The target was a PadR family transcriptional regulator from a Candidatus Aminicenantes bacterium: MDRILTRAEEFLLLAVLKLGDNAYPVSIFDEIGKATGSSWTLGAIYFPLQRLEEKGLLTSVLGDPTSERGGKSRRYYRITGSGLEALSAARRAQDNMWHGVEWARTK

The starting design was an 87-residue minibinder: SGLTAAELVKALPNRANVRMFAAIDRRRAESGGTLSRETLLEYMDAFHAVEWHLLRAERRHDAGEISLAEAARLMFEPTERFVRALQ

Predicted starting complex, target first:
């Protein structure tokens, strides 16, 4: 049940965390593109976000299209405590795998 | 068959989402792999508006206000309109 996050899942959780109250699919798309230099498809963002919410690592709220903003609707995401714990575990695992690797520091 | 009405209504929104993202991806490929940020926002705002209607239809069915057939129609029509608009 508690599986290691994929790289994409880590990036998505980090993007949501960094964006705070402004995390929706297009802003997440922008944040990942800016940070990694590669362009993801919106489907490659949306469906993993849905799965992360199903796992309890994110929550989301879907806006009512009949309200303000001319009938536009956006789904806003927030990271949960469990999501933060998953990020911490992923960072520790990555640090452990890097331990003792010196090629990245060669002159 | 193995699926209850509730299971069917719950499965339909995901099928609609898959169809709509396939249409967005096809439109992106037809445009050389890049869409402007404004176009992406337009598509996602429209997508989430459809998603809101899917959720509403599901809630109305669960509340006994509409039949399975009515809920399915209310989900199908806006999804297909979205897909056709991106043709």

The target site combined a largely hydrophobic helical surface (Pro25, Val26, Phe29, Leu42, Tyr46, Phe47) with strands and a loop carrying Leu62, Pro65 and the basic Lys72, Arg74 and Arg75. The binder met it with its first two helices. All structures and binding effects here were computed, not measured.

Step 1 changed aspartate 25 to glutamate in helix 1 and leucine 41 to asparagine in helix 2. The aspartate had grazed target Thr41, and the leucine had rested on target Val26. The predicted consequence for binding was a gain, and both edits were kept. Glu25 lay against target Thr41 and hydrogen-bonded to the backbone of target Leu42, while Asn41 still met target Val26. Glutamate's extra reach may have helped, though neither edit was tested alone.

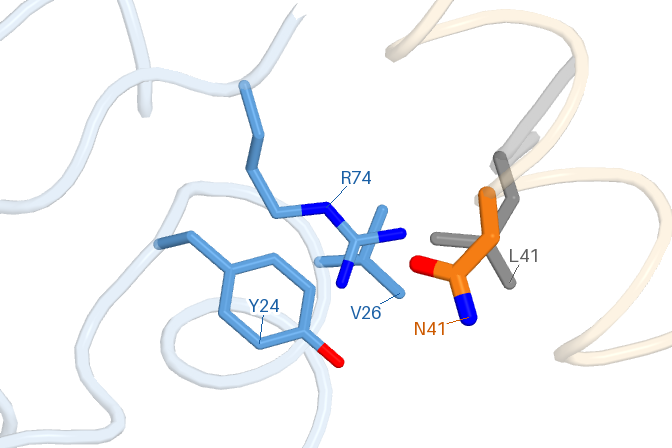
Leucine 41 (old, gray) to asparagine (new, orange), with target Tyr24, Val26 and Arg74 in blue. In every panel, a dashed line is a polar contact in that particular model; a bond that most other predictions lack is treated as absent in the text.

Step 2 changed arginine 28 to methionine and arginine 37 to glutamine. Arg28 had only skimmed the target, whereas Arg37 had touched target Val26, hydrogen-bonded to Tyr24 and formed a salt bridge with Asp30. The variant was predicted to bind about equally well and was set aside. Met28 settled against target Phe29 and Leu42, perhaps offsetting Gln37's near loss of contact.

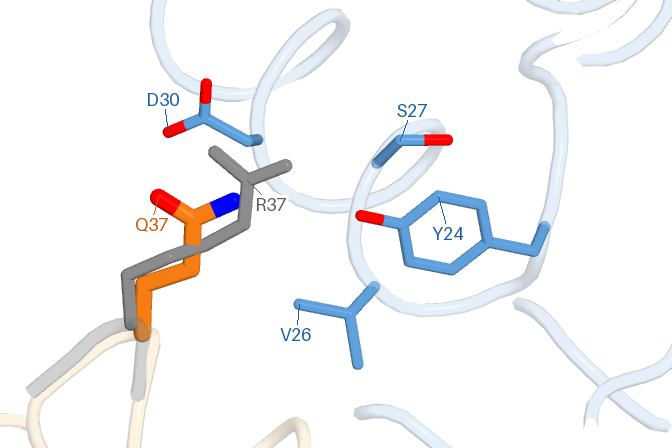
Arginine 37 to glutamine, with target Tyr24, Val26 and Asp30.

Step 3 changed arginine 37 to leucine, again removing the partner of target Tyr24 and Asp30. The edit boosted predicted affinity and was carried forward. Leu37 lay against target Phe29 and Asp30, and binder Leu40 regained a contact with target Leu42 lost in step 1. Nonpolar packing apparently suited this patch better than a salt bridge, which must compete with water.

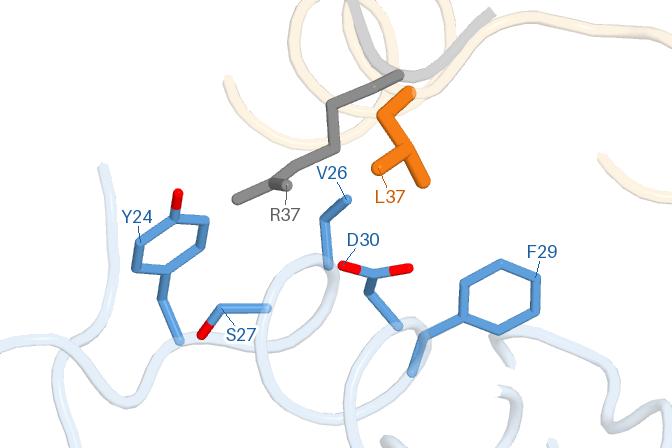
Arginine 37 to leucine, with target Val26, Phe29 and Asp30.

Step 4 changed alanine 49 to leucine and glutamate 51 to isoleucine. The alanine had touched target Pro65 and Lys72. The glutamate had touched target Leu62, hydrogen-bonded to Tyr46 and paired with Arg75. Modelled binding was severely impaired, and the edits were dropped. Leu49 still met target Pro65, but Ile51 made no lasting contact. Losing glutamate's polar bonds was a likely cause, though added bulk at 49 could have contributed.

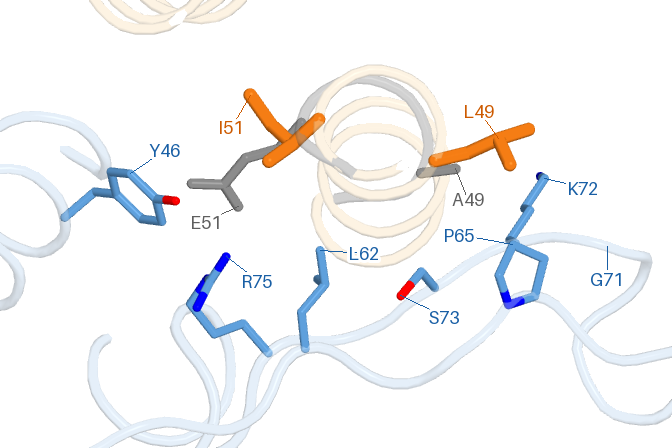
Alanine 49 to leucine and glutamate 51 to isoleucine, with target Tyr46, Pro65 and Arg75.

Step 5 changed leucine 68 to arginine in helix 3, where the leucine had made no stable target contact. The binder was expected to bind about as tightly, so the edit was not kept. Arginine found no partner either, consistent with a position outside the interface.

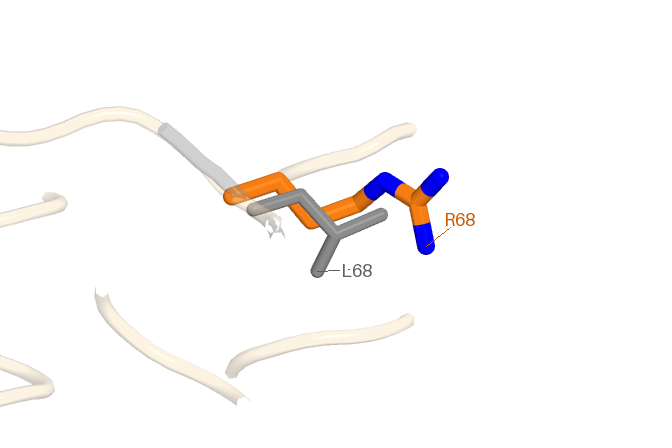
Leucine 68 to arginine, with no target residue near enough to draw.

Step 6 changed aspartate 45 to isoleucine. The aspartate had touched target Lys72, shared a backbone-to-backbone hydrogen bond with Ser73 and formed a salt bridge with Arg74. The computed verdict was weaker binding, and aspartate stayed. Ile45 merely brushed target Ser73 and Arg74, suggesting that this basic loop preferred an acidic partner.

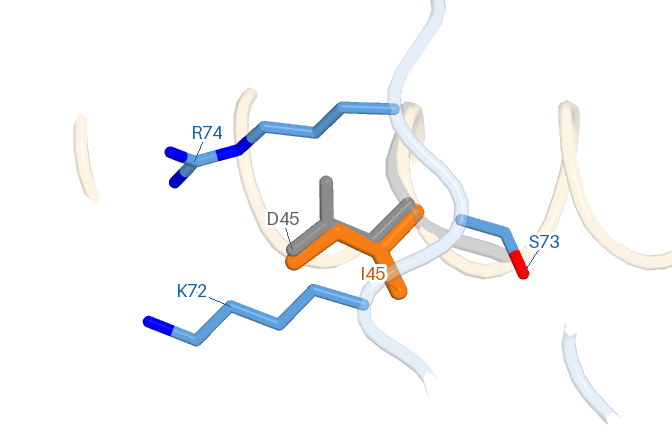
Aspartate 45 to isoleucine, with target Lys72, Ser73 and Arg74.

Step 7 changed methionine 44 to arginine and phenylalanine 47 to arginine. The methionine had nestled among target Pro25, Val26 and Leu42, and the phenylalanine against target Tyr46. A large loss of binding was predicted, and both edits were discarded. The variant could not be placed reliably, plausibly because burying positive charges against a hydrophobic surface is costly.

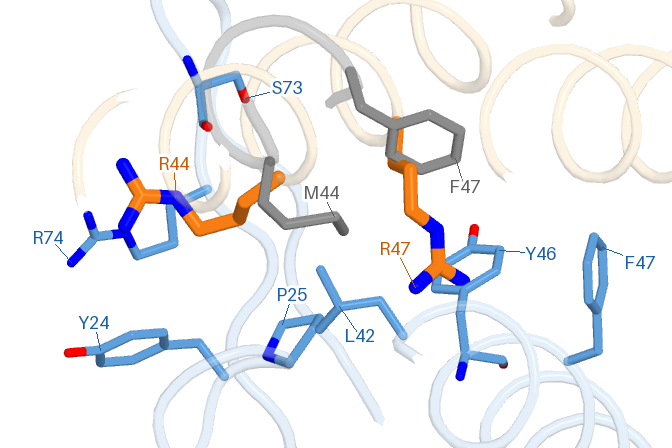
Methionine 44 and phenylalanine 47 to arginine, overlaid on the earlier pose, with target Pro25, Leu42 and Tyr46.

Step 8 changed glutamate 25 to proline and tryptophan 52 to leucine. The glutamate had touched target Thr41, and the tryptophan had covered target Leu62, Asp64, Pro65 and Thr66. The variant was predicted to bind far worse and was dropped. Its position on the target was uncertain. Proline may have disrupted helix 1, or leucine may have covered too little of the loop.

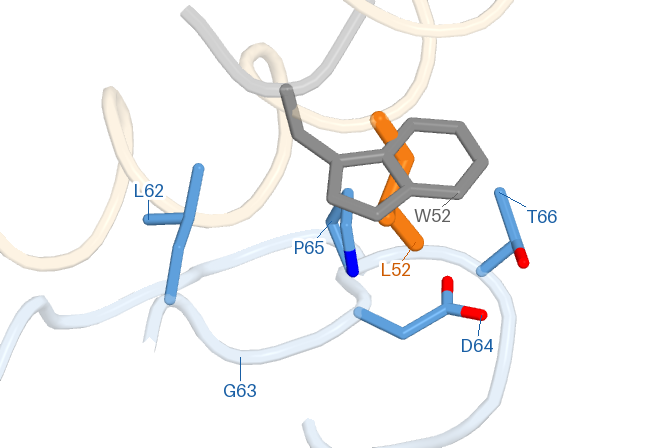
Tryptophan 52 to leucine, overlaid on the earlier pose, with target Leu62, Asp64 and Pro65.

Step 9 changed phenylalanine 21 to tyrosine and phenylalanine 47 to tyrosine. The first had contacted target Leu42, Gly43, Tyr46 and Phe47, the second only Tyr46. The edits badly compromised predicted affinity and were rejected. Tyr21 lost target Phe47, Tyr47 hardly met target Tyr46, and binder Glu51 lost its hydrogen bond to that residue. There may have been no room for one or both new hydroxyls.

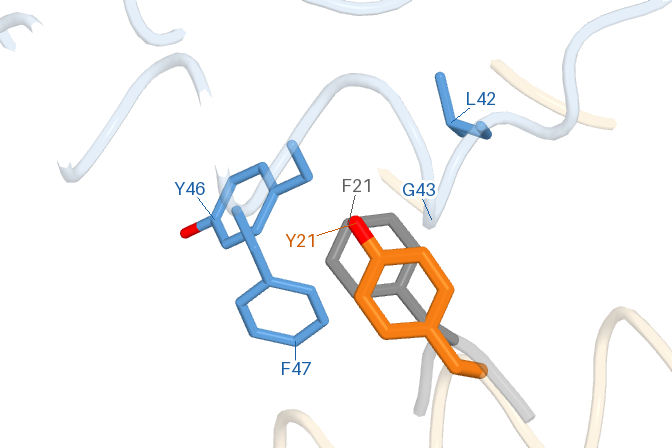
Phenylalanine 21 to tyrosine, with target Leu42, Gly43, Tyr46 and Phe47.

Step 10 changed phenylalanine 47 to tryptophan and histidine 48 to lysine. Both had touched target Tyr46, and the histidine also Leu62, Ser73, Arg74 and Arg75. Computed binding was greatly impaired, so neither edit stayed. No dependable arrangement emerged. Tryptophan may have been too large, or lysine repelled by the target's arginines.

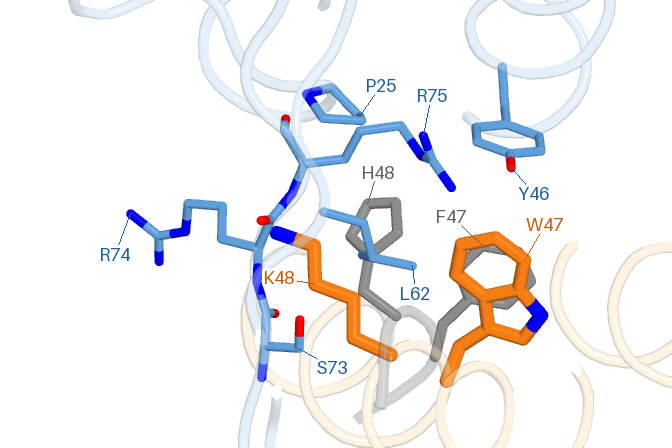
Phenylalanine 47 to tryptophan and histidine 48 to lysine, overlaid on the earlier pose, with target Tyr46, Arg74 and Arg75.

Step 11 changed asparagine 17 to alanine and serine 31 to asparagine. Asn17 had leaned on target Phe47, while Ser31 had no regular partner. The binder was expected to bind more tightly and became the best design so far. Ala17 kept the contact, and Asn31 stayed clear. Binder Lys10 now paired with target Glu54, binder Asn14 hydrogen-bonded to target Gln50, and binder Met44 reached target Tyr46. Alanine favors helices and may have steadied helix 1, but its effect was not isolated.

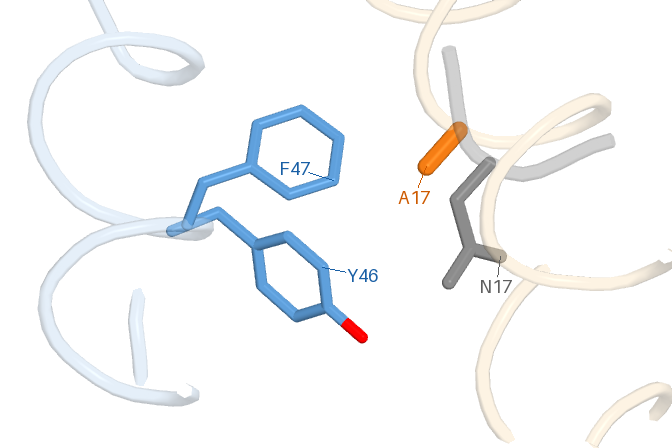
Asparagine 17 to alanine, with target Tyr46 and Phe47.

Step 12 changed lysine 10 to tryptophan and leucine 40 to isoleucine. The lysine had paired with target Glu54, and the leucine had touched target Val26, Phe29 and Leu42. The predicted verdict was impairment, and the edits were dropped. Trp10 only grazed target Gln50, and Ile40 retained just target Val26. Either loss could have mattered.

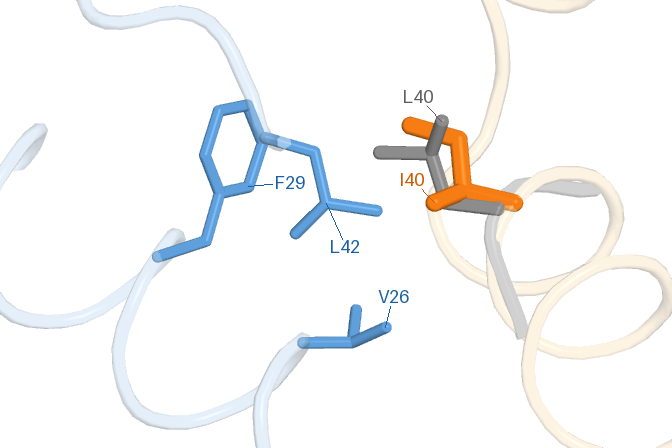
Leucine 40 to isoleucine, with target Val26, Phe29 and Leu42.

Step 13 changed leucine 37 back to arginine and histidine 48 to aspartate. The leucine had contacted target Val26, Phe29 and Asp30, and the histidine target Leu62 and Ser73 through Arg75. The modelled consequence was a loss of binding, and neither edit was kept. Arg37 recovered its polar bonds but missed target Phe29. Asp48 hydrogen-bonded to the backbone of target Arg75 but lost Ser73. Undoing step 3 probably accounted for some of the decline.

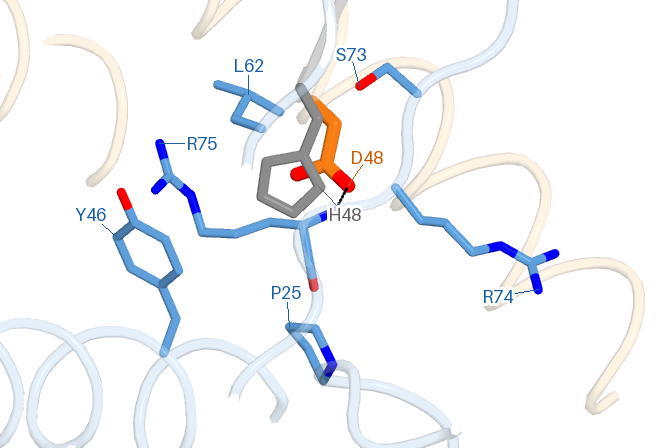
Histidine 48 to aspartate, with target Leu62, Ser73, Arg74 and Arg75.

Step 14 changed phenylalanine 21 to leucine and asparagine 41 to lysine. The ring had spanned target Leu42, Gly43, Tyr46 and Phe47, and the asparagine had met target Val26. The variant was predicted to bind about as well as the best design so far, which was retained. Leu21 held only the two aromatics, while Lys41 added target Tyr24 and binder Arg28 hydrogen-bonded to target Ser39 and Trp40. Gains and losses may have balanced.

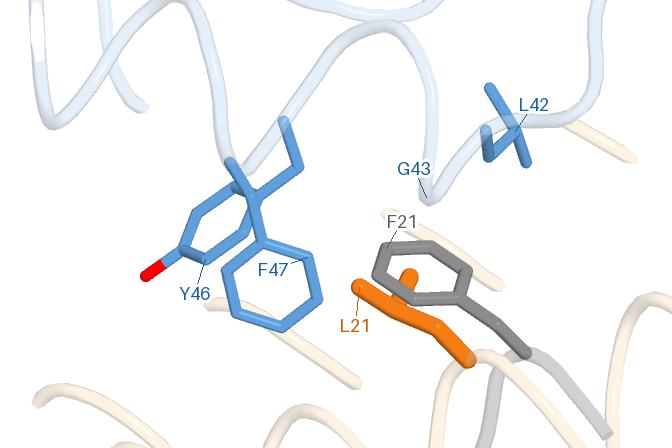
Phenylalanine 21 to leucine, with target Leu42, Gly43, Tyr46 and Phe47.

Step 15 changed leucine 40 to isoleucine alone, where the leucine had touched target Val26, Phe29 and Leu42. The edit compromised predicted affinity, and leucine stayed. Ile40 missed target Leu42, as in step 12. Since these side chains are isomers, shape was the likely reason: isoleucine branches closer to the backbone.

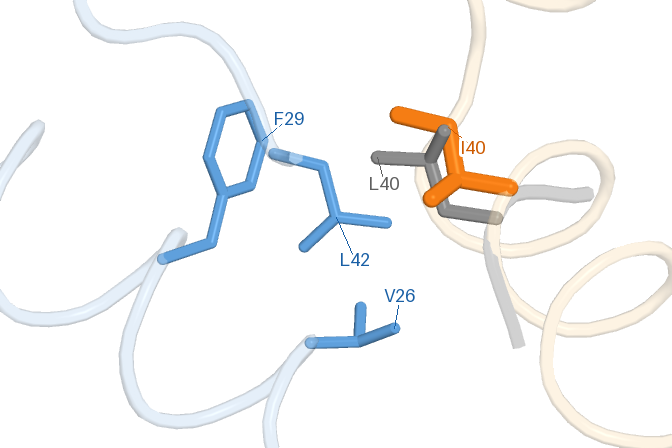
Leucine 40 to isoleucine, beside target Val26, Phe29 and Leu42.

Step 16 changed histidine 48 to tyrosine and glutamate 51 to aspartate. The histidine had lain along target Leu62 and Ser73 through Arg75, and the glutamate had bonded to target Tyr46 and Arg75. Predicted binding was impaired, and the edits were discarded. Tyr48 kept only target Arg75, and Asp51 lost both polar bonds. Tyrosine was perhaps too bulky, or aspartate too short.

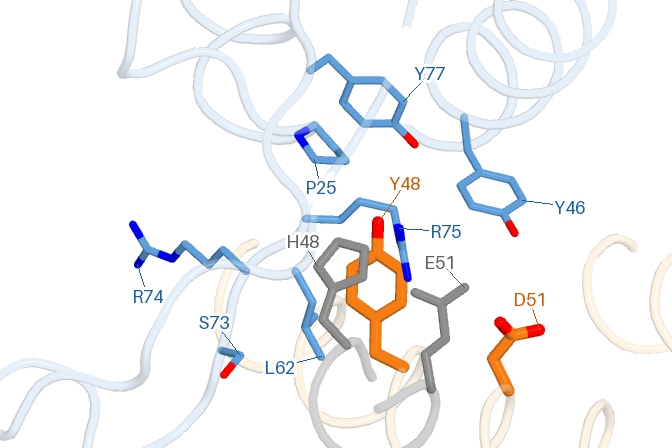
Histidine 48 to tyrosine and glutamate 51 to aspartate, with target Tyr46, Leu62 and Arg75.

Step 17 changed histidine 48 to aspartate and tryptophan 52 to tyrosine. Both had touched target Leu62, the histidine also Ser73 through Arg75, and the tryptophan Asp64 and Pro65. The binder was expected to bind less tightly, so neither edit stayed. Asp48 behaved as in step 13, and Tyr52 kept tryptophan's partners, but helix 1 lost contacts with target Thr41, Gln50 and Glu54. The contacts did not single out either edit.

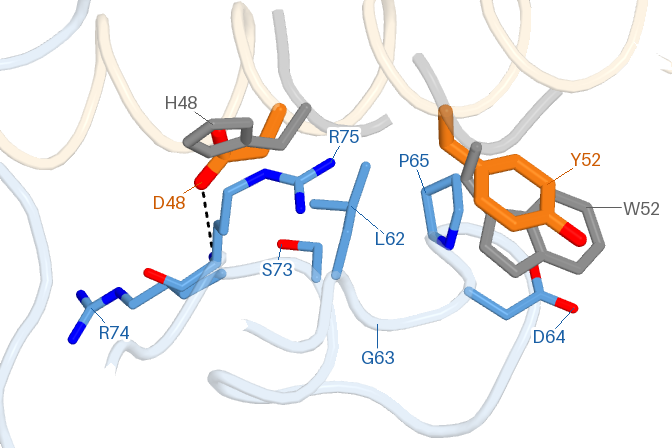
Histidine 48 to aspartate and tryptophan 52 to tyrosine, with target Leu62, Pro65 and Arg75.

The best design overall carried Ala17, Glu25, Asn31, Leu37 and Asn41 from steps 1, 3 and 11, and was predicted to bind far better than the start, with a confidently modelled interface: SGLTAAELVKALPNRAAVRMFAAIERRRAENGGTLSLETLNEYMDAFHAVEWHLLRAERRHDAGEISLAEAARLMFEPTERFVRALQ

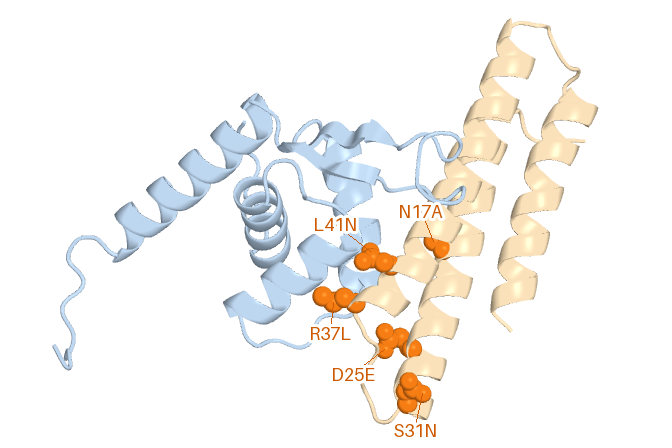
The final complex, with the target pale blue, the binder pale orange and the changed side chains as orange spheres.

Against the target's helices, the predictions favored nonpolar binder side chains: leucine at 37 and 40, each supported by a single edit, along with Met44, Phe47 and either phenylalanine or possibly leucine at 21. Against its basic strands and loop, they favored Asp45, also tested alone, the long acidic Glu51, the compact ring of His48 and the broad ring of Trp52. Ala17 and Glu25 accompanied gains on helix 1. The predictions argued most directly against isoleucine at 40 or 45. Paired edits gave less certain warnings against charge or hydroxyls in the hydrophobic center, a shorter or nonpolar residue at 51, replacing His48, and proline in helix 1.